# Designing an antibody Fv against a Bacillota cytidine deaminase

The target was cytidine deaminase from Bacillota: MESKLKKELIVKAAEARLKARAFSGFHVGAALMTVSGEVFTGCNVEIQSTLSSICAERCAIVKAVSEGYTDFVAIVVVSDAEHPVSPCGFCRQYLIDFNPDMEVVMANVDGSEVLSMTAGELMPRAFVGSGRD

The starting Fv, with each chain numbered sequentially: VH: QVQLQESGPGLVKPSETLSLTCTVSGGIIKDYLYSWIRQPPGKGLEWIGYIFSSGIPFYNPSLRSRVTISVDTSKNQFSLKLSSVTAADTAVYYCARDSLIAPFGDGYDNIWGQGTMVTVSS VL: DIQMTQSPSSLSASVGDRVTITCQASQDIKKYLNWYQQKPGKAPKLLIYDADKLQTGVPSRFSGSGSGTDFTFTISSLQPEDIATYYCQQDYSLIETFGLGTKVDIK

Modelled complex:
């Protein structure tokens, strides 16, 4: 991904982060890009059951799929943490299912640290099925 | 056609705040990255920070406690404030604009102002 | 912080010479390295972006190469108008860092 495009997606993710409904006080934003260049943003939506809360990445994915887009090439994740935070296991599985070669960019709020890898690199042996495998 | 022009006082007293404005003419401020860079006389370039048109800034860690960058879309301007200045802050200050993508494979739309000299002296 | 070590600090060469400048990052920055030219009294000008891509309107005698931590900028045949200071700059992180510059003069 080109440097300036990466910066733009980081900005969109950072803006989306500001809208998070985060009782925990931990805000995450995501910016998902399709092969044709469409961008879908998401933020974490927390409910009292933390297992049923929606991560920013999945929020962006379901928004894009609901608009008819499934060909994803990159996603950027920005959080409040001091260091870049990786997608959780559910989000990694979503990313791999759509595109194991998708570029995943993780950044902190002050922009001092950026980490980039593919969805496949985040989970080098993806789970299939119910986890009894 | 798009031009950037730095403006502000050329002389600032020690311990006061350096304040500069960059005016964008011949274009809109939205959808670009706006930077401040400085260069002390006879020395290299130092990145101060940048701001996206959304108003989100990023700063050089060595300056972060003293720097504020802001954007005023209604005036097509972005600004730099550097507090508690010393003689070490004497430099030419540049503003710059970058496109976020290289449109049609033609490279980035990278535009710099001419620079303005700011001297910190009593 | 990503530190950029640029060398040499200065050089002199004859018109027509091949000139090489190197830039080393303190960590892996992939290909997110740019090269700028600054002539005396002027603002910097972007020549090379993403390590090896030529900016529009820049003469083809300028080139860049490298990835990871080691980067090279080359002028294939030095011209009188190439007298300038050249800077590398990383933009892998949102915190940007310039090298200290390389002053290029003609003998």
């Amino acid at each position: 991904m080109e440097s300036k495009l990466k910066k733009e997606l980081i900005v969109k993710a950072a803006e989306a982060r500001l809208k998070a409904r985060a009782f925990s006080g931990f805000h995450v934003g995501a910016a998902l890009m399709t092969v044709s260049g469409e961008v879908f943003t998401g933020c974490n939506v927390e409910i009292q059951s933390t297992l049923s809360s929606i991560c920013a990445e999945r929020c962006a994915i379901v928004k894009a799929v609901s608009e008819g887009y499934t060909d994803f090439v990159a996603i950027v994740v920005v959080s409040d943490a001091e260091h870049p935070v990786s997608p959780c296991g559910f989000c990694r599985q979503y990313l791999i299912d759509f595109n194991p070669d998708m570029e995943v960019v993780m950044a902190n709020v002050d922009g001092s640290e950026v980490l980039s890898m593919t969805a496949g690199e985040l989970m080098p042996r993806a789970f299939v099925g119910s986890g009894r495998d | 056609q798009v031009q950037l022009q730095e403006s502000g006082p050329g002389l600032v007293k020690p311990s006061e705040t350096l304040s500069l404005t960059c005016t964008v003419s011949g274009g809109i401020i939205k959808d670009y990255l706006y930077s401040w860079i400085r260069q002390p006389p006879g020395k290299g370039l130092e990145w101060i920070g940048y701001i996206f048109s959304s108003g989100i800034p990023f700063y050089n860690p060595s300056l972060r406690s003293r720097v504020t960058i802001s954007v005023d879309t209604s005036k097509n301007q972005f600004s730099l404030k550097l507090s508690s200045v010393t003689a070490a802050d004497t430099a030419v200050y540049y503003c710059a604009r970058d496109s976020l993508i290289a449109p049609f494979g033609d490279g980035y739309d990278n535009i710099w102002g001419q620079g303005t000299m700011v001297t910190v002296s009593s | 912080d990503i530190q950029m070590t640029q060398s040499p600090s200065s050089l002199s060469a004859s018109v027509g010479d091949r000139v090489t400048i190197t830039c080393q990052a303190s960590q892996d920055i992939k290909k997110y390295l740019n090269w700028y030219q600054q002539k005396p009294g002027k603002a910097p000008k972007l020549l090379i972006y993403d390590a090896d891509k030529l900016q529009t309107g820049v003469p083809s005698r300028f080139s860049g190469s490298g990835s990871g931590t080691d980067f090279t900028f080359t002028i294939s045949s030095l011209q009188p108008e190439d007298i300038a200071t050249y800077y590398c700059q990383q933009d892998y992180s949102l915190i940007e860092t310039f090298g200290l510059g390389t002053k290029v003069d003609i003998k």

Every structure and outcome here is a computer prediction, and none was measured at the bench.

## Light-chain Y32->H

Light-chain Y32, in CDR-L1, hydrogen-bonded to the backbone of target M1 and lay against S3. With Y32->H, the predicted interface was worse than that of the starting Fv, which remained the working design. The mutant had no reliable pose, so there were no contacts to explain the loss.

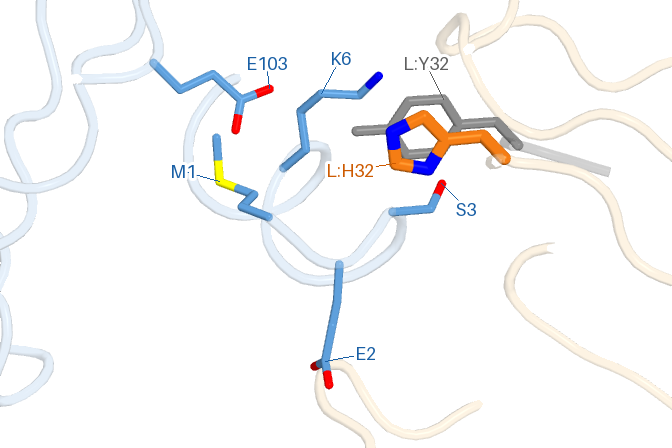
Light-chain Y32->H near target M1, S3 and K6, with the old side chain in gray, the new one in orange and target residues in blue. Dashes in these pictures mark polar contacts in a single prediction; the text follows the consensus of the predictions, so the two can differ.

## Heavy-chain S99->D

Heavy-chain S99, in CDR-H3, only grazed target K4. With S99->D, the binder was predicted to hold the target about as firmly, and the change was not kept. The aspartate likewise just brushed K4, forming no salt bridge. CDR-H3 lost its contacts with target E2 and L5 while the light chain gained some with E103 and S116, and the shifts may have canceled out.

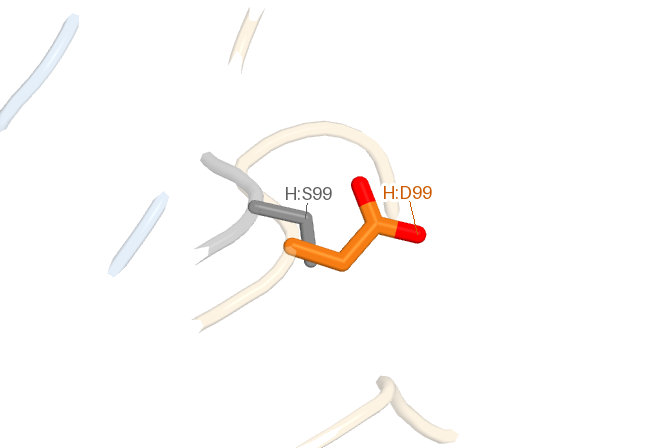
Heavy-chain S99->D, with no target residue close enough to draw.

## Heavy-chain I56->V + light-chain Y32->D

Heavy-chain I56, in CDR-H2, rested on target V11 and E15, while light-chain Y32 still touched M1 and S3. Following I56->V + Y32->D, the modelled complex was more stable, and this mutant became the working design.

The shorter V56 retained only V11. D32 stayed against S3 and traded the M1 hydrogen bond for a salt bridge with target K6, and light-chain K30 reached target S116. A carboxylate plausibly suited this lysine-rich end of the target helix, but neither change was tested alone, so neither could take the credit.

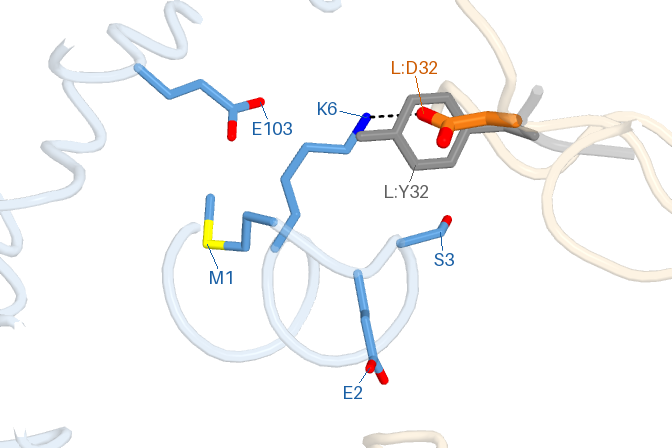
Light-chain Y32->D near target M1, S3 and K6.

## Heavy-chain G107->S

Heavy-chain G107, in CDR-H3, had no lasting contact with the target. When G107->S was tried, predicted binding held roughly steady, and the working design kept its glycine. The serine made no regular contact either. CDR-H3 exchanged some contacts for others and heavy-chain S54 hydrogen-bonded to target E15, apparently to no net benefit.

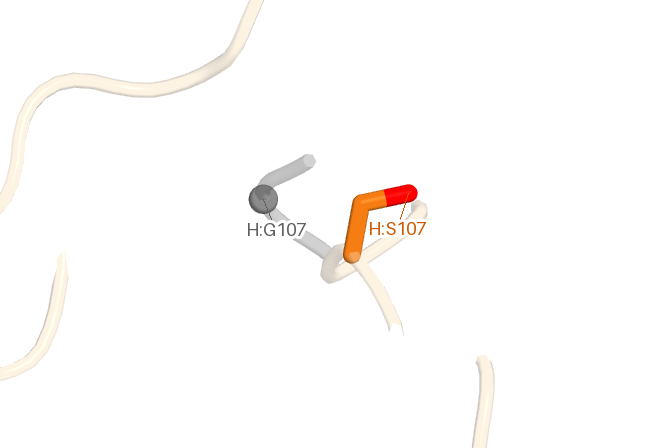
Heavy-chain G107->S, with the old binder overlaid on the new pose and no target residue within drawing range.

## Light-chain E96->L

Light-chain E96, in CDR-L3, formed a salt bridge with target K7. With E96->L installed, the Fv was expected to be a superior binder, and the change was carried forward.

The leucine itself made no consistent contact, but the pose shifted. Heavy-chain F52 left target K7 and E8, V56 moved from V11 to A14, and S54 settled against E15 with a hydrogen bond. Giving up the salt bridge may have let the Fv sit more comfortably along the helix.

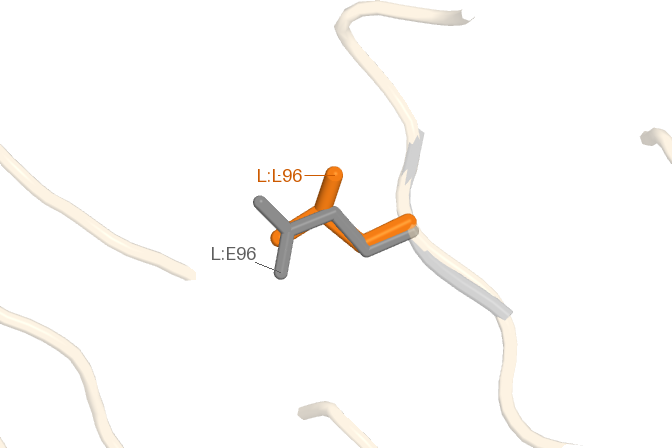
Light-chain E96->L, with the old binder overlaid on the new pose and no target residue near enough to show.

## Heavy-chain I101->D

Heavy-chain I101, in CDR-H3, now leaned on target E8. Versus the working design, the I101->D mutant was predicted to be a far weaker binder, and it was dropped. No dependable pose emerged, though replacing a hydrophobic side chain with an acid beside a glutamate would be expected to cost packing and add repulsion.

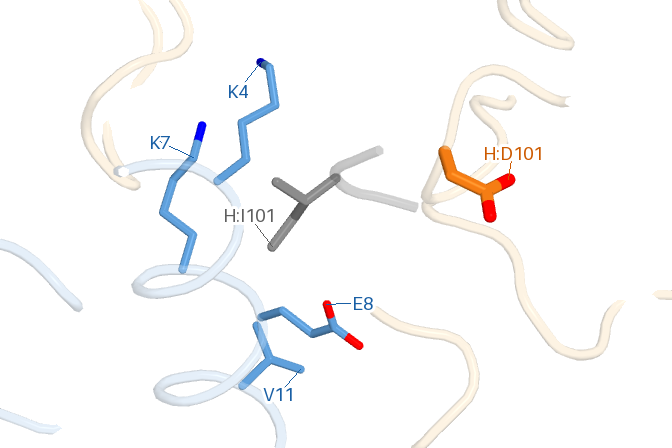
Heavy-chain I101->D overlaid on the earlier design's pose, near target K4, K7, E8 and V11.

## Heavy-chain I101->T

The same isoleucine, still against target E8, was next replaced by threonine. The predicted interface for I101->T was worse than the working design's, so I101 stayed. T101 touched K4 instead, while heavy-chain V56 lost target A14 and Y108 lost its hydrogen bond to K4. Threonine is also β-branched but smaller and more polar, which suggested that the site needed hydrophobic bulk.

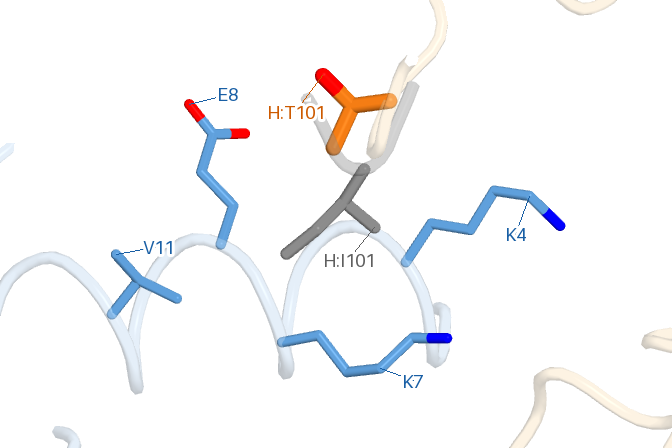
Heavy-chain I101->T near target K4, K7, E8 and V11.

## Heavy-chain F52->W

Heavy-chain F52, in CDR-H2, sat on target V11. With F52->W, the modelled binder held the target much less firmly, and the change was discarded.

The tryptophan covered both E8 and V11, and light-chain D91 gained a salt bridge with target K7. However, heavy-chain R64 lost its packing on target D110, Y108 lost its hydrogen bond to K4, and light-chain D50 came close to the similarly charged target E2. The larger ring probably disturbed the seating of the whole Fv.

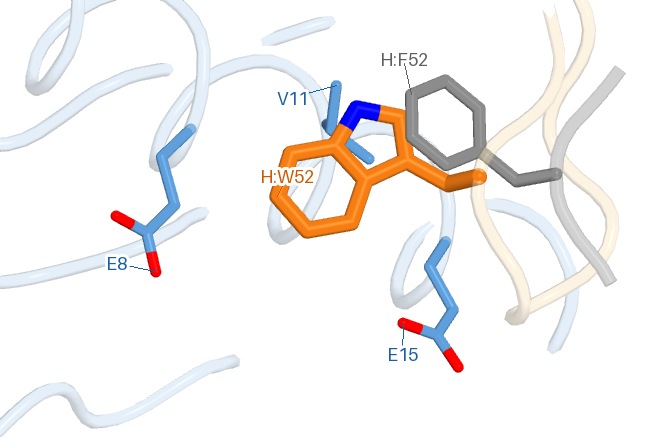
Heavy-chain F52->W near target E8, V11 and E15.

## Light-chain I95->L

Light-chain I95, in CDR-L3, only skimmed the target loop at D110, G111 and S112. Following I95->L, the complex was computed to be more stable, and leucine entered the working design. L95 lay snugly against G111 and S112, while light-chain L94 gave up G111. Leucine branches one carbon farther from the backbone than isoleucine, which may have fitted this loop better.

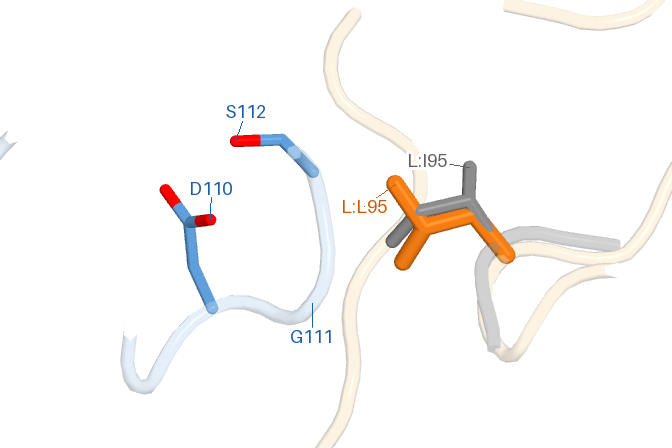
Light-chain I95->L near target D110, G111 and S112.

## Heavy-chain P57->A

Heavy-chain P57, in CDR-H2, had no persistent target contact. With P57->A, predicted binding rose, and the change was kept. Alanine made no such contact either, so the contacts did not explain the gain. Removing proline's backbone constraint might have eased the placement of its neighbors, V56 and F58.

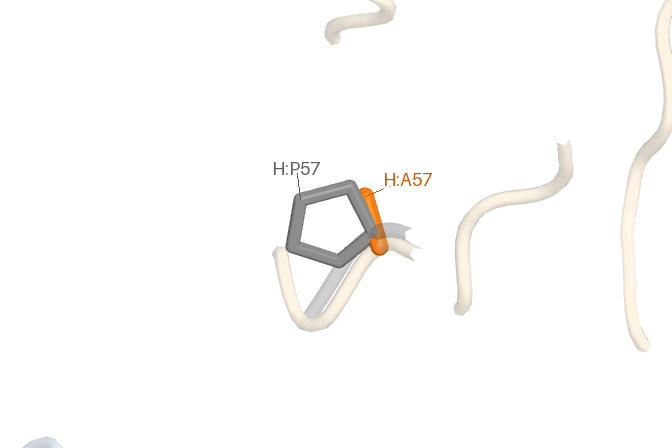
Heavy-chain P57->A, with no target residue close enough to appear.

## Heavy-chain F58->Y + I101->D

Heavy-chain F58, in CDR-H2, lay against target D110 and G111, and heavy-chain I101 by now rested on K7. With F58->Y + I101->D installed, the Fv was expected to be an inferior binder, and the pair was set aside. Y58 kept both loop contacts, whereas D101 sat near the negative charge of target E8, and heavy-chain P103 lost its contact with that glutamate. The aspartate was the likelier culprit, though this mutant could not separate the two changes.

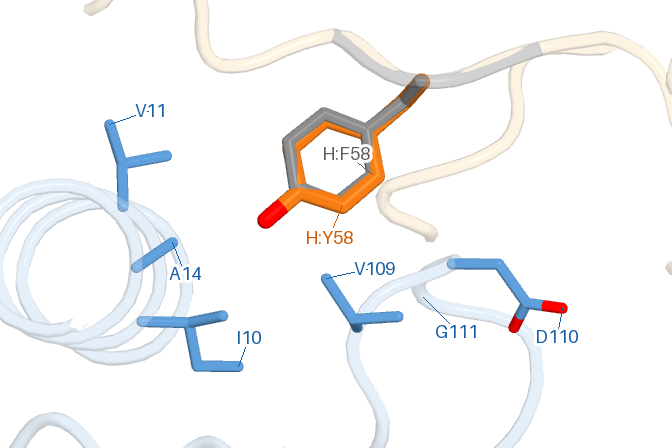
Heavy-chain F58->Y near target I10, V11, A14, D110 and G111.

## Heavy-chain I101->D with F58 retained

Here heavy-chain I101, resting on target K7, was changed alone. Versus the working design, the I101->D mutant was probably the weaker binder, and it was not adopted. D101 again approached E8, and heavy-chain P103 again lost that contact. The aspartate was thus enough to lower the prediction, presumably through repulsion and lost hydrophobic packing.

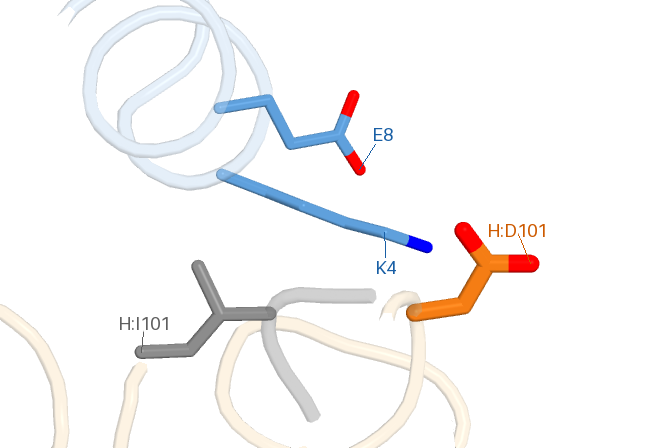
Heavy-chain I101->D near target K4 and E8, with the old binder overlaid on the new pose.

## Light-chain D50->I + Y92->L

Light-chain D50, in CDR-L2, formed a salt bridge with target K4, and light-chain Y92, in CDR-L3, lay against S3. The predicted interface for D50->I + Y92->L was far worse, and the working design stood. I50 had no stable contact, and L92 only brushed S3 and K7. Losing the charge pair, the aromatic packing or both could have been responsible.

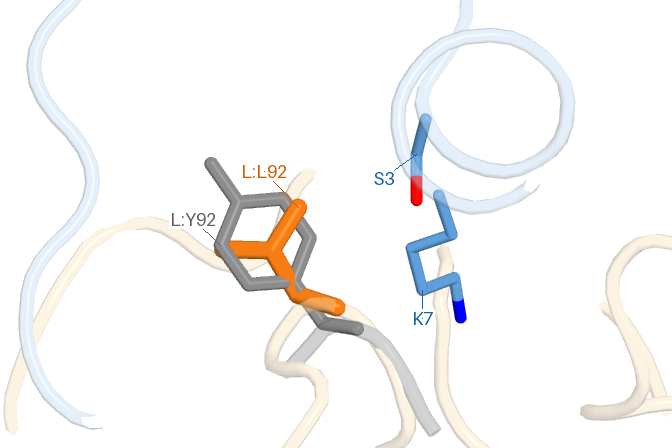
Light-chain Y92->L near target S3 and K7.

## Light-chain L95->K

Light-chain L95 rested on target G111 and S112. With L95->K, the binder was predicted to hold the target far less firmly, so leucine stayed. K95 kept only S112 and formed no salt bridge with nearby D110. Heavy-chain R64 lost both its salt bridge and its packing with D110, and I101 lost target K7. A second positive charge here may have unsettled the arginine while covering the loop less well.

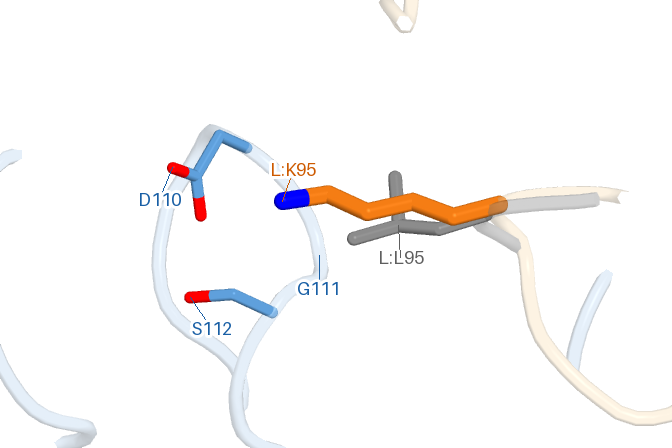
Light-chain L95->K near target D110, G111 and S112.

## Heavy-chain F58->Y

Heavy-chain F58, against target D110 and G111, was changed on its own. Following F58->Y, the modelled complex was about equally stable, and phenylalanine was retained. Y58 made the same contacts, so its hydroxyl seemed to add little. Heavy-chain I101 and P103 lost target K7 and E8 without evident cost, suggesting that the earlier I101->D penalty owed more to charge than to those lost contacts.

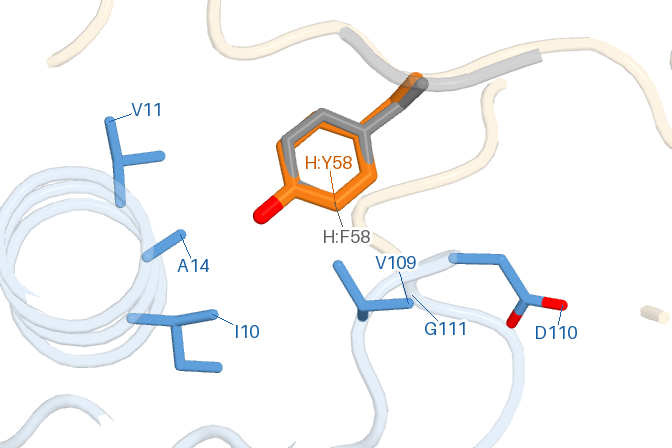
Heavy-chain F58->Y beside target V109, D110 and G111.

## The final design and what the target wants

The best design combined heavy-chain I56->V + P57->A with light-chain Y32->D + I95->L + E96->L. It was predicted to bind far better than the starting Fv, with a confidently modelled interface.

Its sequence was: VH: QVQLQESGPGLVKPSETLSLTCTVSGGIIKDYLYSWIRQPPGKGLEWIGYIFSSGVAFYNPSLRSRVTISVDTSKNQFSLKLSSVTAADTAVYYCARDSLIAPFGDGYDNIWGQGTMVTVSS VL: DIQMTQSPSSLSASVGDRVTITCQASQDIKKDLNWYQQKPGKAPKLLIYDADKLQTGVPSRFSGSGSGTDFTFTISSLQPEDIATYYCQQDYSLLLTFGLGTKVDIK

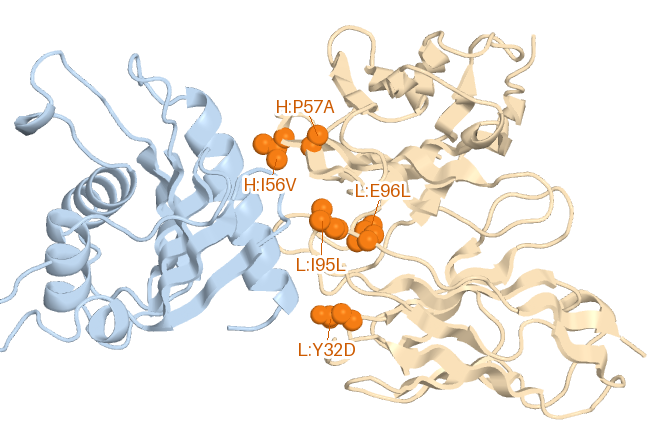
The final complex, with the target in pale blue, the binder in pale orange and side chains that differ from the start as orange spheres.

The predictions favored a binder spanning the target's N-terminal helix and its D110–S112 loop. At the start of the helix they favored acids: light-chain D32, D50 and D91 all formed salt bridges with target K4, supported by heavy-chain Y108 on K4 and light-chain Y92 on S3. Farther along, they favored mostly nonpolar side chains, with light-chain L94 on K7 and I10, heavy-chain I101 on K7, F52 on V11, and V56 on A14 and E15, where S54 added a hydrogen bond. At the loop they favored leucine at light-chain 95, phenylalanine or tyrosine at heavy-chain 58, and heavy-chain R64 paired with D110.

Away from direct contact, they preferred alanine to proline at heavy-chain 57 and leucine to glutamate at light-chain 96, even at the price of a salt bridge. They disfavored aspartate or threonine at heavy-chain 101, tryptophan at heavy-chain 52, histidine at light-chain 32, lysine at light-chain 95, and replacing light-chain D50 and Y92 together with aliphatic residues.